Client: The target is a DUF3219 domain-containing protein from Bacillales.

Target sequence: MAEELILDGHTIKLDDYEESLMDGLRKLSVRFQVTSEEYHDIAVLLYKETFQVSVPERNLLFEGKIVQYFTSLTNLYQEGQTGDYYLTLLEIAGEGSQK

Starting binder: NNMLEITLILIFQEPDRPATLRDVHELIHDIFEEFPYVEGLSLEVDFDKEEQILTLIVRSEEASEELRERIIREVKRLAREYGFEALN

Consultant: All structures and outcomes here are computed predictions, with no laboratory measurement behind them.

Client: Binder strand residue Phe47 pairs backbones with target Tyr69 and rests against it. What is the expected binding outcome of Phe47 to Asn?

Consultant: Probably diminished binding, so the starting design remains our reference. The mutant cannot be placed reliably on the target. Small, polar Asn may be unable to replace the ring's packing.

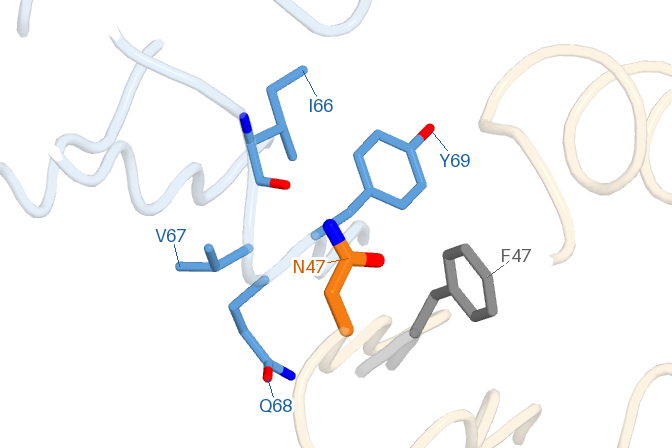
Phe47 to Asn, overlaid on the earlier pose, with the old side chain gray, the new one orange and target Ile66 through Tyr69 blue. The close-ups each come from a single predicted structure, whose polar contacts are dashed; a bond that most other predictions lack is treated as absent in the text.

Client: Binder helix residue Leu21 touches target Leu46, Glu49, Ile66 and Tyr69, while strand residue Glu44 touches target Phe70. True or false: Leu21 to Phe with Glu44 to Tyr would cost some binding.

Consultant: True, a loss is predicted. Phe21 loses target Leu46, and Tyr44 only grazes the target strand. Either ring may fit poorly.

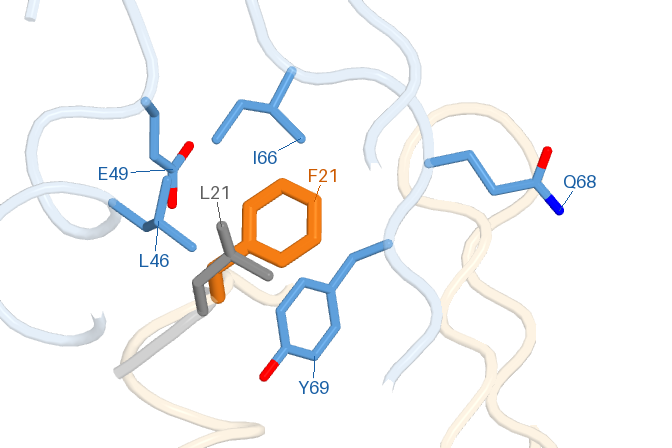
Leu21 to Phe, with target Leu46, Glu49, Ile66 and Tyr69.

Client: Binder helix residue Glu33 has no stable target contact. If Glu33 to Asp were made, would binding suffer?

Consultant: No, predicted binding improves, and this mutant becomes the reference. Asp33 touches and hydrogen-bonds to target Tyr77. Binder Phe32 also reaches target Leu76, and binder Leu41 pairs backbones with target Asn75. The shorter acid may let this target loop settle closer.

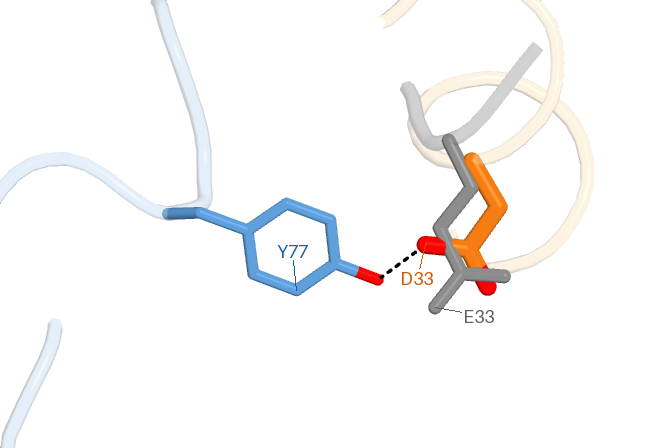
Glu33 to Asp, with target Tyr77.

Client: On the binder strand, Glu44 now touches target Phe70 and Ser72, and Asp48 grazes target Val67 and Gln68. Does Glu44 to Lys with Asp48 to Thr disrupt association?

Consultant: Yes, modelled association weakens. Lys44 keeps only Phe70, and Thr48 grazes Val67. The binder shifts, rearranging its backbone bonds and losing packing against target Glu49 and Tyr77. The strand's altered charge may contribute.

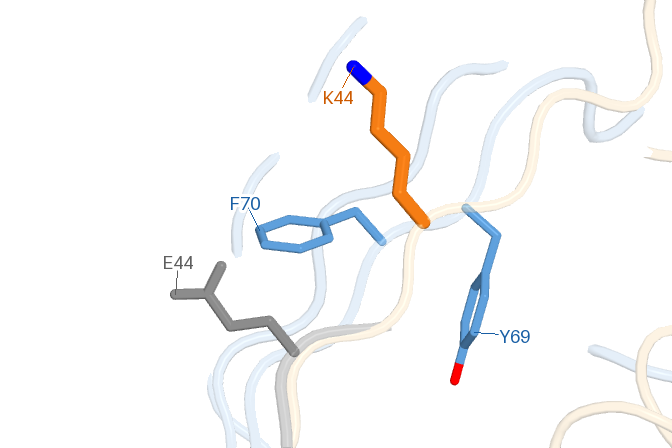
Glu44 to Lys, with the old binder overlaid on the new pose beside target Tyr69 and Phe70.

Client: In the binder helix, Val24 lies against target Tyr69 and Glu26 brushes target Tyr47. What should I expect from Val24 to Tyr with Glu26 to Val?

Consultant: Weaker predicted binding. Tyr24 trades Tyr69 for packing and a hydrogen bond with target Thr71, which binder Val45 stops packing against. Val26 makes no lasting contact. The large ring may crowd the paired strands.

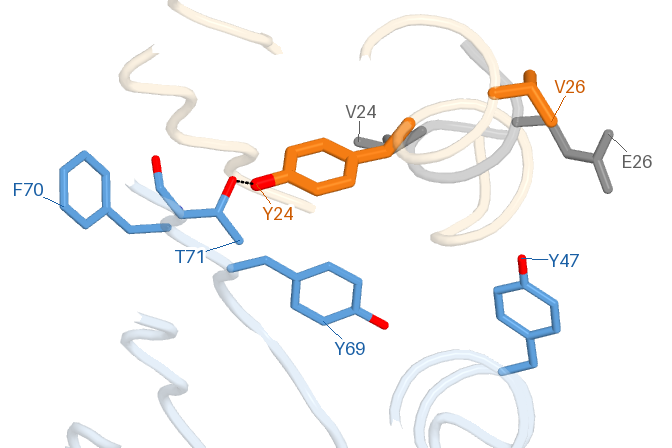
Val24 to Tyr and Glu26 to Val, with target Tyr47, Tyr69, Phe70 and Thr71.

Client: True or false: Phe47 to Trp, where the binder meets target Tyr69, would cost some binding.

Consultant: True, the prediction shows a loss. Trp47 keeps both backbone bond and packing, but binder Leu21 and Lys49 lose packing against target Ile66 and Val67, respectively. The extra bulk probably unsettles its neighbours.

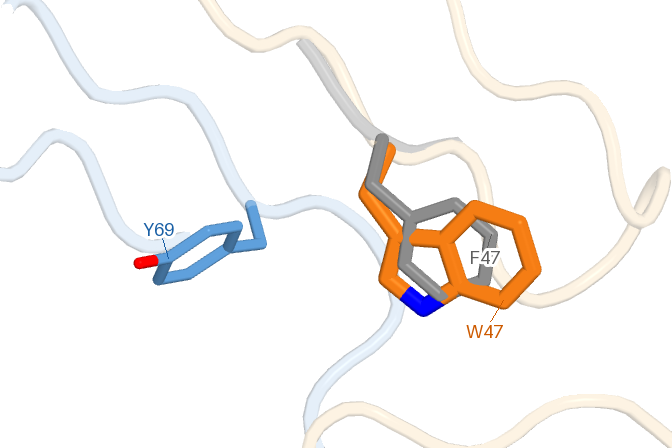
Phe47 to Trp, with target Tyr69.

Client: Binder helix residue Arg22 touches target Tyr47, while loop residue Glu50 touches target Val67 and forms a salt bridge with target Lys65. Would binding suffer from Arg22 to Pro with Glu50 to Arg?

Consultant: Yes, it is expected to suffer. Pro22 still meets Tyr47, but Arg50 has no stable contact. Placing a positive charge near Lys65 is a plausible cause, though proline could also disturb the helix.

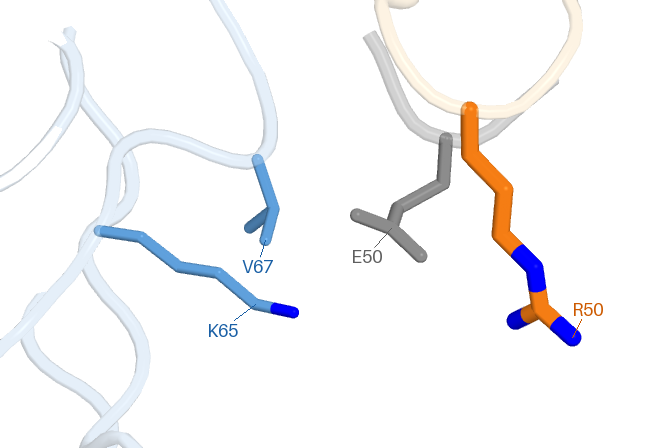
Glu50 to Arg, with target Lys65 and Val67.

Client: Binder Leu21 sits among target Leu46, Glu49, Ile66 and Tyr69. Along the same helix, His29 touches target Tyr39 and Leu76. Does Leu21 to Lys with His29 to Tyr disrupt association?

Consultant: Yes, disruption is predicted. Lys21 hydrogen-bonds to the backbone of target Leu46 and Lys48, and Tyr29 adds target Tyr77. However, binder Leu41 loses its backbone bond and binder Lys49 its packing. A charge may be costly in the largely nonpolar patch around position 21.

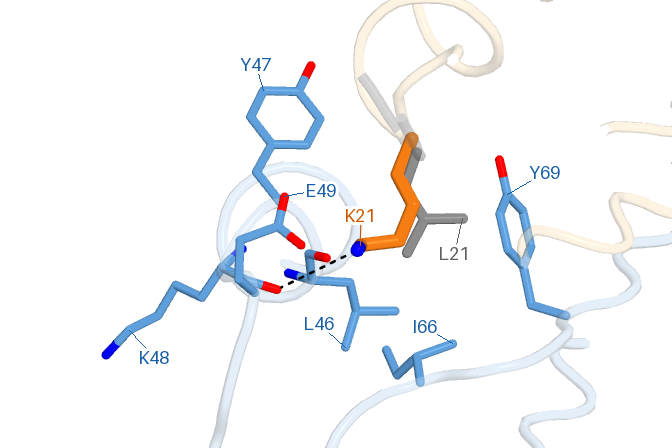
Leu21 to Lys, with target Leu46 through Glu49, Ile66 and Tyr69.

Client: In the binder's loops, Leu41 pairs backbones with target Asn75, and Glu51 has no lasting contact. What is expected of Leu41 to Phe with Glu51 to Arg?

Consultant: Predicted binding is about unchanged, so the reference stays. Phe41 keeps the bond, which presumably needs no particular side chain, and Arg51 remains unengaged. Binder Glu50 loses its salt bridge, suggesting that the bridge is dispensable.

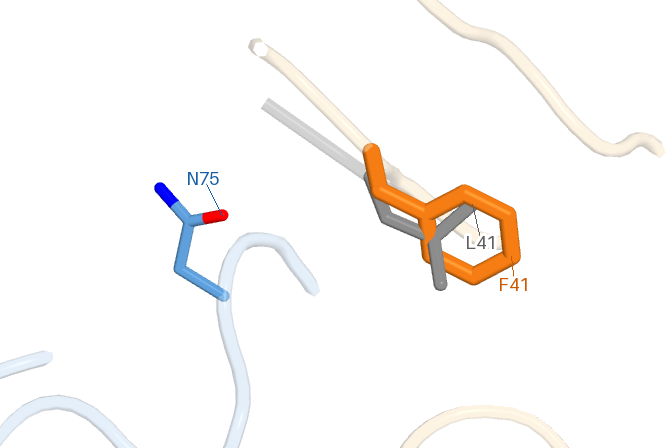
Leu41 to Phe, with target Asn75.

Client: Binder Arg22 leans on target Tyr47. True or false: Arg22 to Lys would cost some binding.

Consultant: False; modelled binding is retained, though the edit is not carried forward. Lys22 still meets Tyr47, and binder Ile28 gains contact with target Leu73. Either long, positive side chain seems to serve.

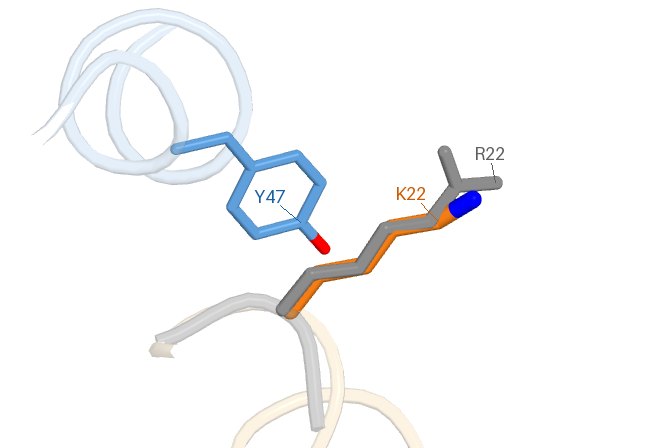
Arg22 to Lys, with target Tyr47.

Client: Binder His29 touches target Tyr39 and Leu76, while Leu56, on another binder strand, has no stable target contact. Would binding suffer from His29 to Glu with Leu56 to Ile?

Consultant: No, it is predicted to improve, and both edits enter the reference. Glu29 keeps only Tyr39, and Ile56 stays off the interface. The contacts do not explain the gain, and neither edit can be credited alone.

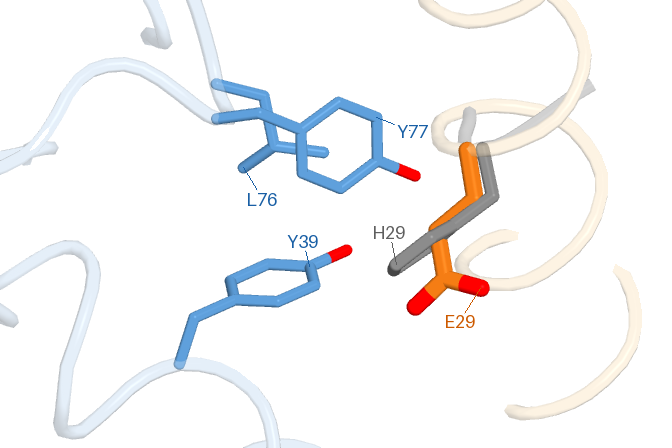
His29 to Glu, with target Tyr39, Leu76 and Tyr77.

Client: Binder helix residue His25 touches target Ala43, Leu46, Tyr47 and Tyr69, hydrogen-bonding to the last. Binder strand residue Asp46 hydrogen-bonds to target Gln68 and touches Phe70. Does His25 to Asp with Asp46 to Glu disrupt association?

Consultant: Yes, computed association weakens. Glu46 preserves its contacts. Asp25 hydrogen-bonds to both tyrosines but packs only against Tyr47, and binder Asp33 loses its packing against target Tyr77. An added hydrogen bond probably cannot repay lost packing and a partly buried charge.

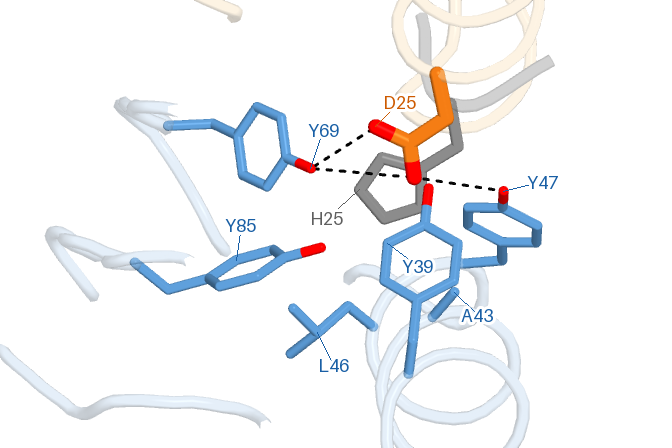
His25 to Asp, with target Ala43, Leu46, Tyr47 and Tyr69.

Client: Binder helix residue Phe32 rests on target Leu73, Asn75 and Leu76, and binder Phe47 on target Tyr69. What is the expected outcome of Phe32 to Ile with Phe47 to Asn?

Consultant: Greatly diminished predicted binding, with no dependable placement from which to read contacts. Asn47 is already unfavourable alone, and removing another ring may compound the damage.

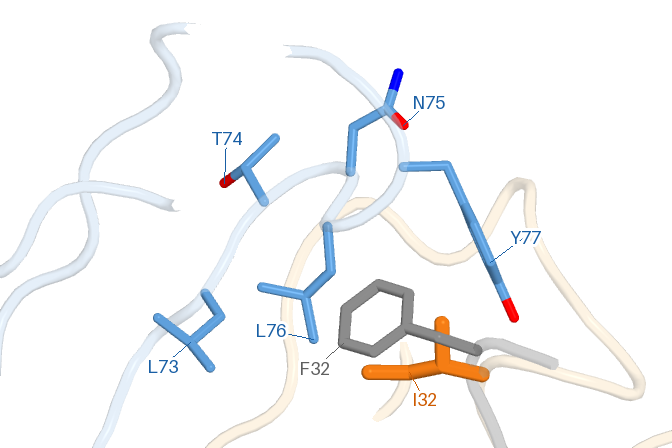
Phe32 to Ile, with target Leu73 through Tyr77.

Client: Binder Glu29 touches target Tyr39, and binder Glu50 now only skims target Val67. True or false: Glu29 to Lys with Glu50 to Asp would cost some binding.

Consultant: True, predicted binding falls. Lys29 leaves Tyr39 and brushes target Leu76 and Tyr77, while Asp50 still skims Val67. Binder His25 trades target Tyr69 for Tyr39, and binder Phe32 loses target Asn75. The charge reversal may reseat the helix.

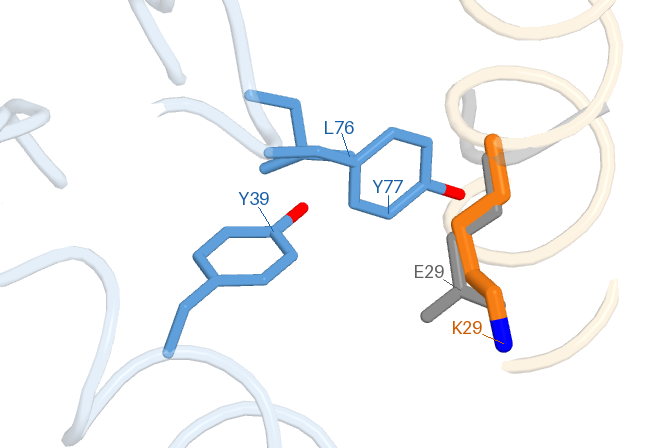
Glu29 to Lys, with target Tyr39, Leu76 and Tyr77.

Client: Binder His25 contacts target Ala43, Leu46, Tyr47 and Tyr69, while binder strand residue Ile57 has no lasting target contact. Would binding suffer from His25 to Ile with Ile57 to Thr?

Consultant: No, a large improvement is predicted, making this mutant the reference. Ile25 nestles against Ala43 and Tyr47, Thr57 stays off the interface, and binder Glu29 gains a hydrogen bond to target Tyr39. Binder Leu21 and Asp33 lose packing against target Leu46 and Tyr77, respectively. A nonpolar residue may suit this face of the target helix better, though Thr57 could contribute.

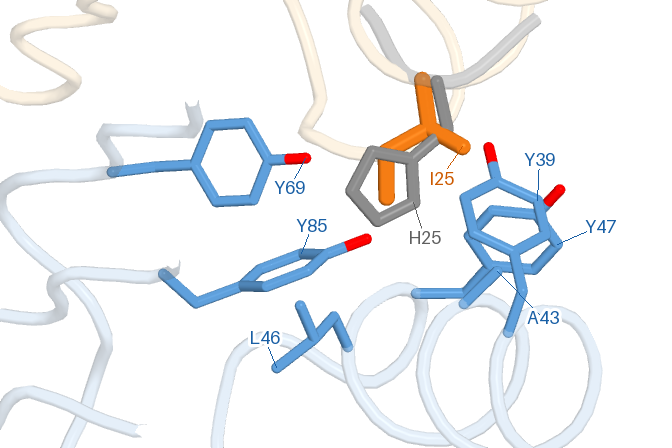
His25 to Ile, with target Tyr39, Ala43, Leu46, Tyr47 and Tyr69.

Client: Binder Glu26 brushes target Tyr47, and binder Phe32 covers target Leu73, Asn75 and Leu76. Does Glu26 to Ile with Phe32 to His disrupt association?

Consultant: Yes, weaker association is predicted. Ile26 still only brushes Tyr47, and His32 loses Asn75, although binder Ile25 gains target Tyr69. A smaller, more polar ring probably suits the leucines less well.

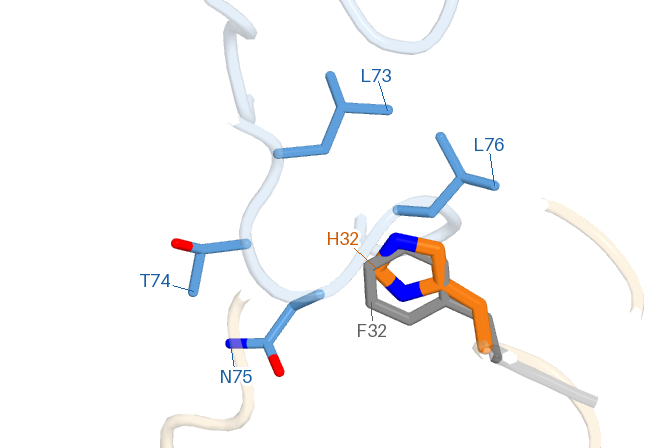
Phe32 to His, with target Leu73 through Leu76.

Client: Which design comes out best?

Consultant: The one carrying Glu33 to Asp, His29 to Glu, Leu56 to Ile, His25 to Ile and Ile57 to Thr. Its interface is confidently modelled, and its predicted binding is far better than the starting design's.

Final sequence: NNMLEITLILIFQEPDRPATLRDVIELIEDIFDEFPYVEGLSLEVDFDKEEQILTITVRSEEASEELRERIIREVKRLAREYGFEALN

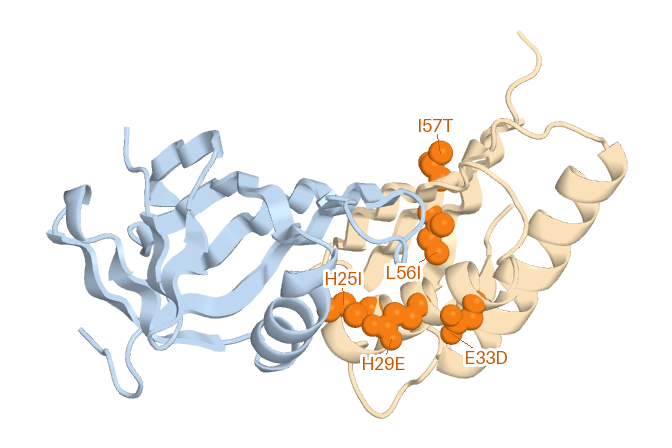
The final complex, with the target pale blue, the binder pale orange and side chains that differ from the start as orange spheres.

Client: What does this target want from a binder?

Consultant: The predictions favour backbone pairing along the target's strand and adjoining loop: binder Leu41, Leu43, Val45, Phe47 and Lys49 bond to target Asn75, Leu73, Thr71, Tyr69 and Val67, respectively. At binder position 47 they prefer Phe to both Asn and Trp. Nearby, binder Glu44, Asp46, Lys49 and Glu50 meet target Phe70, Gln68, Glu49 and Lys65, the latter two through salt bridges.

On the binder helix, they favour nonpolar side chains of modest size at Leu21, Val24 and Ile25, facing target Ala43, Tyr47, Ile66 and Tyr69, plus Phe32 against target Leu73 and Leu76. Position 22 accepts Arg or Lys, and Glu29 suits target Tyr39. Asp is preferred to Glu at 33, although its contact with target Tyr77 does not persist.

They argue against charge at binder positions 21 and 25, large rings at 21 and 24, positive residues at 29, 44 and 50, and replacing Phe32. Those warnings come from paired edits, so each is less certain than the preference for Phe47.